# Side-chain replacements at an antibody interface with a bacterial monooxygenase

The starting design is an antibody Fv modelled against an antibiotic biosynthesis monooxygenase from Actinomycetota. All structures and outcomes here are computed predictions, with no experimental check.

Target: MAARGRVVFLVRVAPEKADAFLAAYEQVRHDVARGVPGHVRDQVCRSATDPEQWLITSEWDALEDFEAWERSPEHVDLVRPLRACFTDARSLRFTVVAETTRATPAPLPVP

Starting design: VH: QVQLVQSGAEVKKPGASVKVSCKAFGYTFTIYLMHWVRQAPGQGLEWVGWIYPKNGKTNYAQKFQGRVTMTRDTSISTAYMELSRLRSDDTAVYYCARFPQDGSDSYIWGQGTMVTVSS VL: DIQMTQSPSSVSASVGDRVTIACRASESIGPVLNWYQQRPGKAPQLLIYAAFFLASGVPSRFSGSGSGTDFTLTINSLQPEDFATYYCQQFFSSRPTFGGGTKLEIK

Structure prediction before any mutation:
């Protein structure tokens, strides 16, 4: 069983392009979620302290699923409106080693 | 040991065609775009097009549309570029290349293939 | 297609000098720009990717900057092995294009 992949894009977006950036992300995220094998989830986040700093993070069944997507010609053109909004971008790739989720409370016995 | 090895130099007459090969070693051929770039003597780099070996999809620079055909044979990890109706200004070194993608400096260029078009 | 304009087309400089090379895109490409070095008779070698990041094995005297349409490659303390031709390349679209090149000659 391959370990899950996590990809982190640290991107900077000028204030005047924030709306265009979010509109571009809206378009891209749905196309990826419906059509890209191995995609699990995607989030865009804005820094709590630096309004120009953003984070796009995605989870994949395996890191190589993301890498296959990233290399495809469809990816290059699909993300074009998104990348046009960046003044800076850095891509970081990770293999998930451990994960904790919120515990589901045990069902209570029927009274 | 990632490597792209191209076919040897070609001398052609105007109006002929040339087919250059590019064999990939040391990586999964099918999952990367293969680009072709040419460089006329003393001139800059000029993108010709790409092929996606997984499905054979191609994209050509407008200047070459209608004269270039890119193909591949995945069984031998080899890409091909054929240029037809050759002119003297097609004289150039032709490179196959894999370009760096987002967040990576992973790349490779072939050694180049000199194509000379003269009468 | 996105046009890439490099300046200057050539520059002469001495060992130890600081050299800057400019590249302009015909439309915004964010930070999606690569820089290559090409020595005579050789295939291009990657210097900078994503406008800023040094490729593996590239000396720290090279640096890149810019985003959008205007980009700069800087060589601090020029060395004899740096005389070559330098190209910018956008891969913002799936139809990548190159600048016209800047030939760096050592005086």
């Amino acid at each position: 069983m391959a370990a899950r992949g996590r990809v982190v894009f640290l991107v900077r977006v000028a204030p005047e392009k924030a709306d265009a950036f979010l509109a571009a992300y809206e378009q891209v995220r749905h196309d990826v979620a419906r059509g890209v094998p191995g995609h699990v989830r995607d989030q865009v986040c804005r820094s709590a302290t630096d309004p120009e700093q953003w984070l796009i993070t995605s989870e994949w069944d395996a890191l190589e699923d993301f890498e296959a997507w990233e290399r495809s010609p469809e990816h290059v053109d699909l993300v074009r409106p998104l990348r046009a909004c960046f003044t800076d971008a850095r891509s970081l790739r990770f293999t998930v080693v451990a994960e904790t989720t919120r515990a589901t409370p045990a069902p209570l016995p029927v009274p | 040991q990632v490597q792209l090895v191209q076919s040897g130099a070609e001398v052609k007459k105007p109006g002929a065609s040339v087919k250059v090969s590019c064999k990939a070693f040391g990586y999964t051929f099918t999952i990367y775009l293969m680009h072709w770039v040419r460089q006329a003597p003393g001139q800059g780099l000029e993108w010709v097009g790409w092929i996606y070996p997984k499905n054979g999809k191609t994209n050509y620079a407008q200047k070459f549309q209608g004269r270039v055909t890119m193909t591949r044979d995945t069984s031998i990890s080899t890409a091909y570029m054929e240029l037809s109706r050759l002119r003297s200004d097609d004289t150039a070194v032709y490179y196959c290349a894999r370009f760096p993608q987002d967040g990576s400096d992973s790349y490779i260029w072939g050694q180049g293939t000199m194509v000379t078009v003269s009468s | 297609d996105i046009q890439m304009t490099q300046s200057p087309s050539s520059v002469s400089a001495s060992v130890g000098d600081r050299v800057t090379i400019a590249c302009r895109a015909s439309e915004s490409i964010g930070p999606v720009l690569n820089w290559y070095q090409q020595r005579p008779g050789k295939a291009p070698q990657l210097l900078i990717y994503a406008a800023f990041f040094l490729a593996s094995g590239v000396p720290s005297r090279f640096s890149g900057s810019g985003s959008g349409t205007d980009f700069t490659l800087t060589i601090n303390s020029l060395q004899p092995e740096d005389f070559a031709t330098y190209y910018c390349q956008q891969f913002f679209s799936s139809r990548p294009t190159f600048g016209g090149g800047t030939k760096l000659e050592i005086k």

Binder residues carry H: for the heavy chain or L: for the light chain, and target residues have no prefix. Numbering is sequential along each chain.

The heavy chain sits over the target stretch from R71 to E74, while H:D102 reaches toward R83 and R93. The light chain covers the helical residues from V76 to A84 and continues over F86 to the strand carrying T87, D88 and R90. Each candidate makes one replacement in the running best, initially this design, and is compared with it.

## CDR-L1 beside target R83 and F86

L:P31K gives a poorer predicted binder. The proline rests against target F86, whereas the lysine variant cannot be placed reliably on the target. A compact, rigid ring may suit this aromatic neighbour better than a flexible, charged chain.

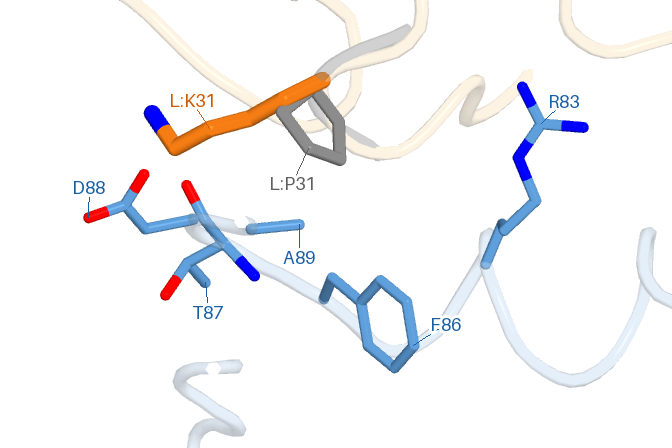
L:P31K laid onto the earlier design's pose, with the old side chain gray, the new one orange and target R83, F86, T87, D88 and A89 blue. These views use one predicted model apiece and draw its polar contacts as dashes; only those that persist from model to model count as bonds in the text.

With L:V32G, predicted affinity falls. Valine lies against target R83, and with glycine the binding arrangement becomes uncertain. Removing the side chain probably gives up that contact and loosens the loop.

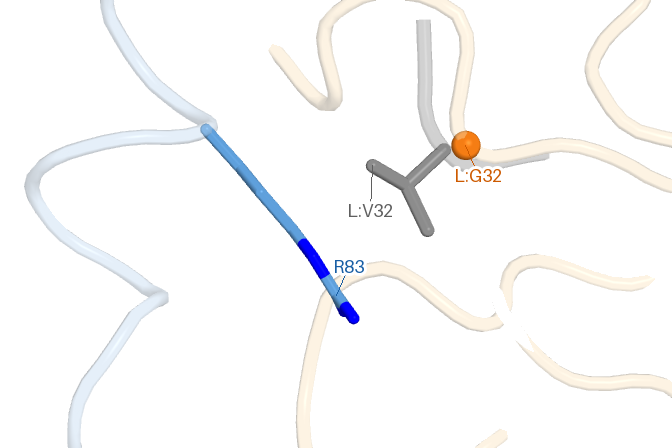
L:V32G beside target R83.

L:V32L also comes out behind in the prediction. Leucine offers more nonpolar surface than the valine touching R83, yet yields no dependable pose. Extra bulk alone does not appear to be enough here.

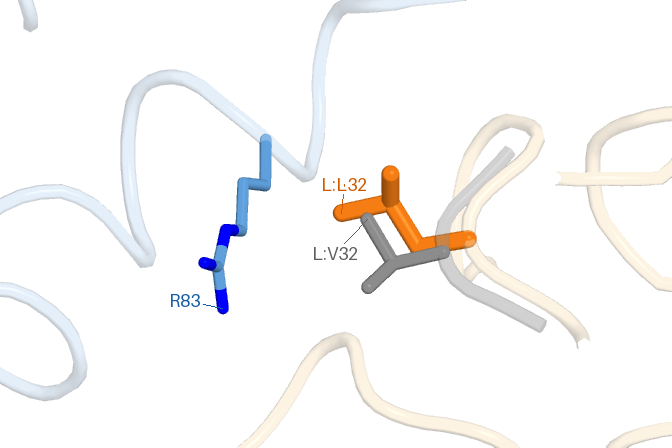
L:V32L with target R83.

The predicted effect of L:G30I is negative. Glycine only grazes target R83, A84 and F86. A branched side chain might crowd them or strain the loop, but the variant's placement is too uncertain to tell. The starting design remains the running best.

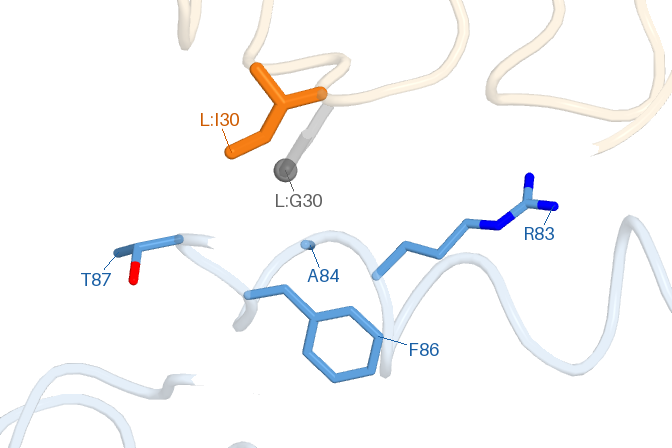
L:G30I near target R83, A84, F86 and T87.

## The heavy-chain loops

H:I31G improves predicted binding and becomes the running best. In CDR-H1, isoleucine leans on target R71, while glycine makes a backbone hydrogen bond to it. Losing the side chain plausibly lets the main chain approach the arginine. The gain comes even though L:F91 loses its contact with V76 and L:S94 its backbone hydrogen bond to D77.

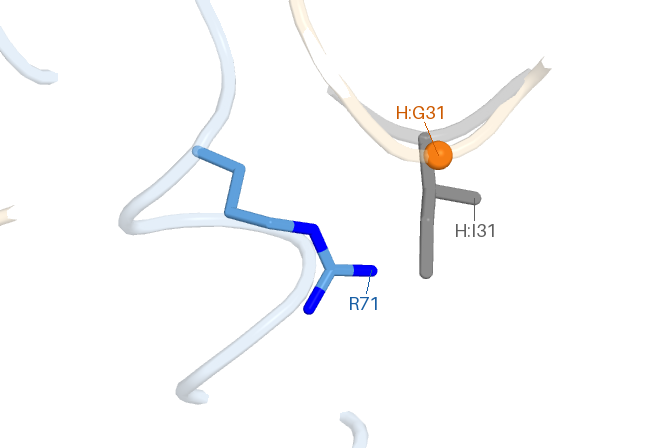
H:I31G beside target R71.

Predicted affinity falls sharply with H:W50A. This CDR-H2 tryptophan lies against target P73, a favourable kind of pairing between an aromatic surface and a proline ring. Alanine is probably too small to supply that surface, and the candidate finds no reliable pose.

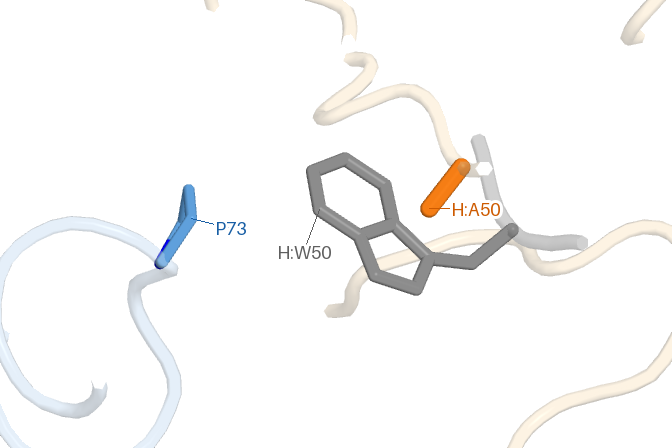
H:W50A with target P73.

H:K57L comes out far behind in the prediction. The lysine, also in CDR-H2, forms a salt bridge with target E74. Leucine cannot pair with a carboxylate, and the modelled complex becomes uncertain, suggesting that the charge helps locate this loop.

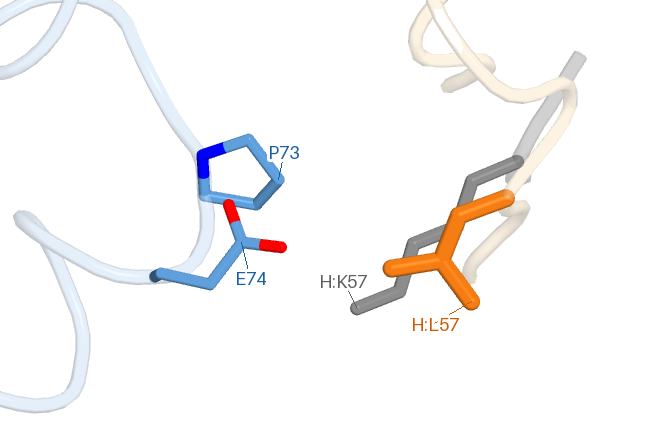
H:K57L near target P73 and E74.

H:D102Y, in CDR-H3, reduces predicted binding. Aspartate makes a salt bridge with target R83 and a backbone hydrogen bond to R93, although it sits near the like charge of E70. With tyrosine the binder adopts a different pose, in which the new residue touches A18, R46 and W54 and makes a backbone hydrogen bond to D19. These contacts lie on another patch and apparently do not make up for the arrangement lost.

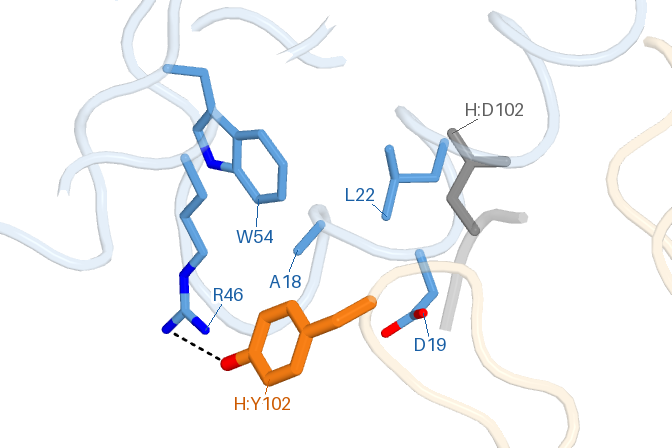
H:D102Y with the old binder laid onto the new pose, showing target A18, D19, L22, R46 and W54.

## The light chain along the helix and strand

L:S94K is a much poorer predicted binder. This CDR-L3 serine touches target V76 and hydrogen-bonds to D77. Lysine could in principle pair with the aspartate, but no trustworthy pose emerges. The site may have room only for a short polar group.

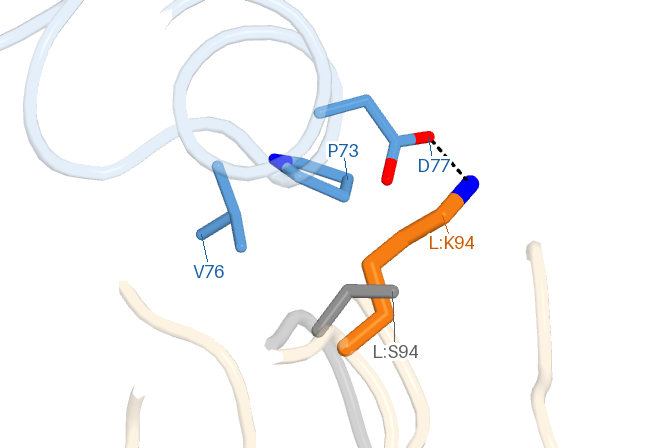
L:S94K near target P73, V76 and D77.

With L:V32F, predicted affinity rises greatly, and the replacement joins H:I31G in the running best. Where valine meets only R83, phenylalanine reaches R83, F86 and A89, and neighbouring L:P31 gains contact with T87. A flat aromatic ring can lie along an arginine while also meeting nonpolar groups. Since leucine falls behind valine here, the ring's shape and reach seem to matter more than hydrophobicity alone.

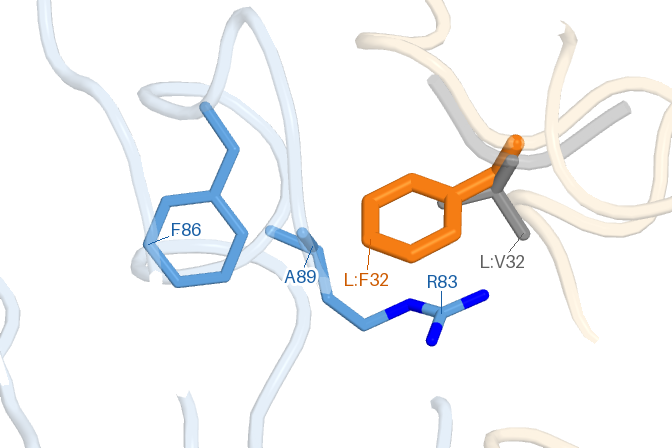
L:V32F with target R83, F86 and A89.

L:F92M has a negative predicted effect. Methionine keeps this CDR-L3 position against target R80, R83 and A84, and even adds a backbone hydrogen bond to R83. The contacts therefore do not explain the result, though a rigid ring may cover the helix better than a flexible chain.

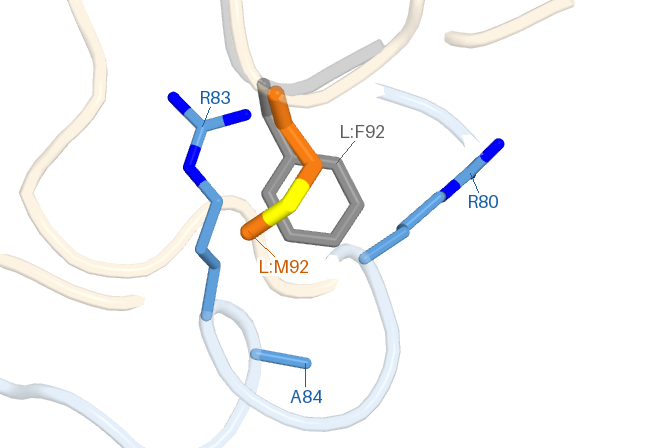
L:F92M beside target R80, R83 and A84.

L:F53Y comes out ahead in the prediction and is carried forward. Before the replacement, this CDR-L2 phenylalanine only brushes target D88 and A89. Tyrosine hydrogen-bonds to D88 and rests against R90. Its hydroxyl probably anchors the ring on this polar part of the strand.

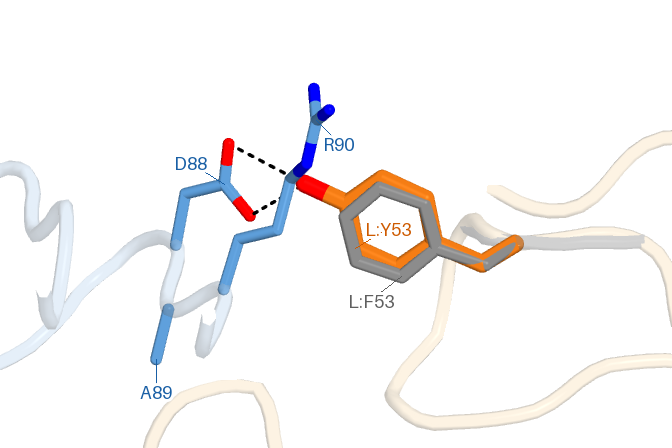
L:F53Y with target D88, A89 and R90.

Predicted binding is reduced by L:F32D. Aspartate stays against target R83 and forms a salt bridge with it, but gives up the ring's contacts with F86 and A89. Elsewhere, L:F91 loses a backbone hydrogen bond to R83, while L:S93 gains contact with R80 and L:S94 gains contact with V76 and a backbone hydrogen bond to D77. Broad aromatic coverage appears to be worth more than the charge pair and these additions.

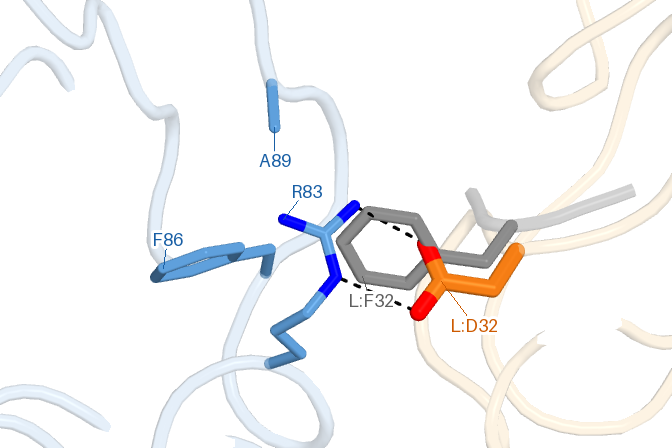
L:F32D with target R83, F86 and A89.

L:P31R has a strongly negative predicted effect. In the running best, proline fits against target F86, T87 and D88. Arginine might seem a natural partner for D88, but the variant has no reliable placement. As with lysine, a long cationic chain probably cannot reproduce proline's close fit or its restraint on the loop.

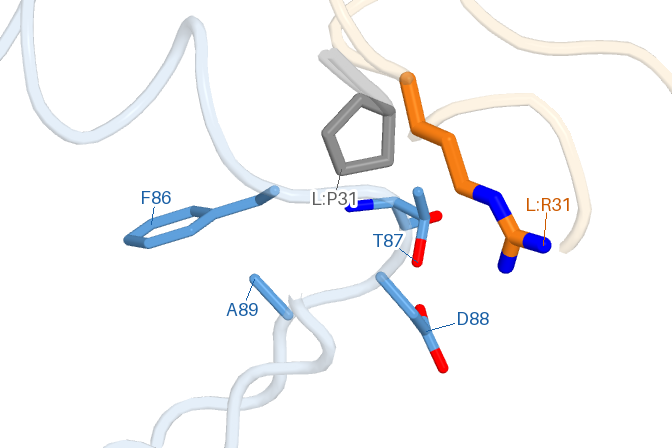
L:P31R near target F86, T87, D88 and A89.

## The heavy chain at target R93 and R71

H:D102S leaves predicted binding essentially unchanged, so the running best keeps its aspartate. By now that residue makes only a backbone hydrogen bond to target R93, without the earlier salt bridge. Serine merely skims R93, which suggests that the acidic side chain contributes little in this setting.

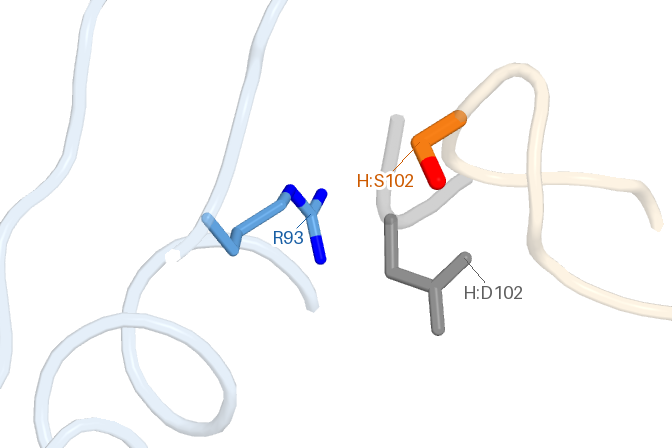
H:D102S with the old binder laid onto the new pose, showing target R93.

H:Y32E makes a far poorer predicted binder. The CDR-H1 tyrosine lies against target R71. Glutamate, despite its complementary charge, holds no steady contact with the target, and the binder takes a different pose. The arginine seems to favour an aromatic surface at this position.

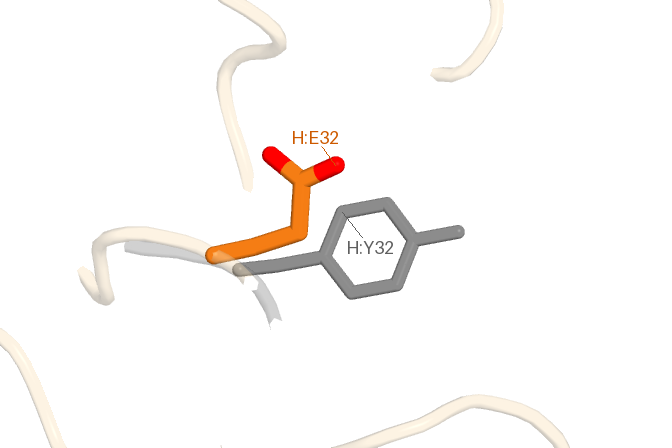
H:Y32E with the old binder laid onto the new pose and no target residue close enough to draw.

Predicted affinity also falls steeply with H:Y32D. Aspartate loses tyrosine's contact with R71 and finds no lasting partner. The pose shifts, and the backbone hydrogen bonds from H:G31 to R71 and from H:D102 to R93 disappear. Both acidic variants suggest that the tyrosine helps seat the surrounding loops.

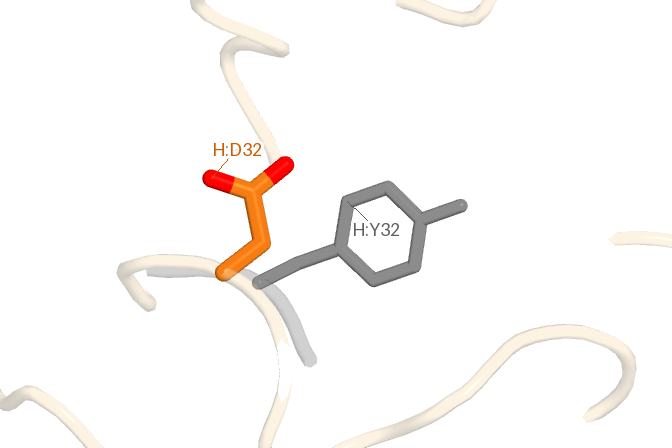
H:Y32D with the old binder laid onto the new pose and no target residue within drawing range.

## The whole interface

The best design overall combines H:I31G, L:V32F and L:F53Y. It is a far better predicted binder than the start, and its interface is modelled with confidence.

Final design: VH: QVQLVQSGAEVKKPGASVKVSCKAFGYTFTGYLMHWVRQAPGQGLEWVGWIYPKNGKTNYAQKFQGRVTMTRDTSISTAYMELSRLRSDDTAVYYCARFPQDGSDSYIWGQGTMVTVSS VL: DIQMTQSPSSVSASVGDRVTIACRASESIGPFLNWYQQRPGKAPQLLIYAAFYLASGVPSRFSGSGSGTDFTLTINSLQPEDFATYYCQQFFSSRPTFGGGTKLEIK

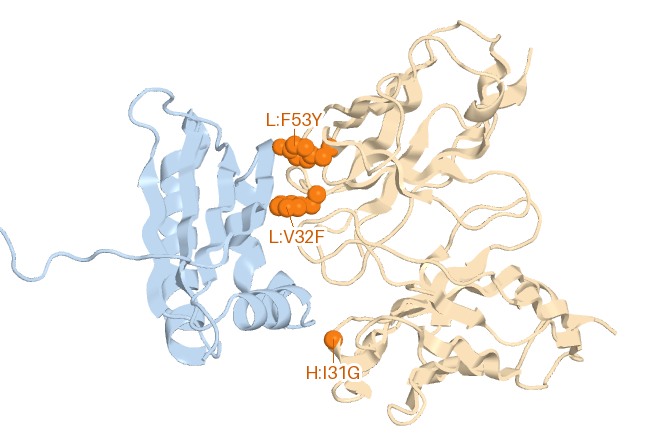
The final complex, with the target pale blue, the binder pale orange and the side chains that differ from the start as orange spheres.

On the light chain, the predictions favour aromatic rings against the target's arginine-rich surface: L:F32 across R83, F86 and A89, L:F92 along R80, R83 and A84, and L:Y53 against R90, with a hydrogen bond to D88. Around these rings they favour compact residues, namely L:G30, L:P31 against F86 to D88, and L:S94 bonded to D77.

On the heavy chain, they favour aromatic H:Y32 at R71, with glycine at H:G31 allowing a backbone hydrogen bond to the same arginine. They also favour the large ring of H:W50 at P73 and the positive charge of H:K57 opposite E74. H:D102 tolerates serine, whereas tyrosine there changes the pose and lowers predicted affinity.

The predictions argue against long basic side chains in place of L:P31 or L:S94, and against acids in place of H:Y32 or L:F32. At these positions, fitting the target's shape appears to count for more than matching a nearby charge.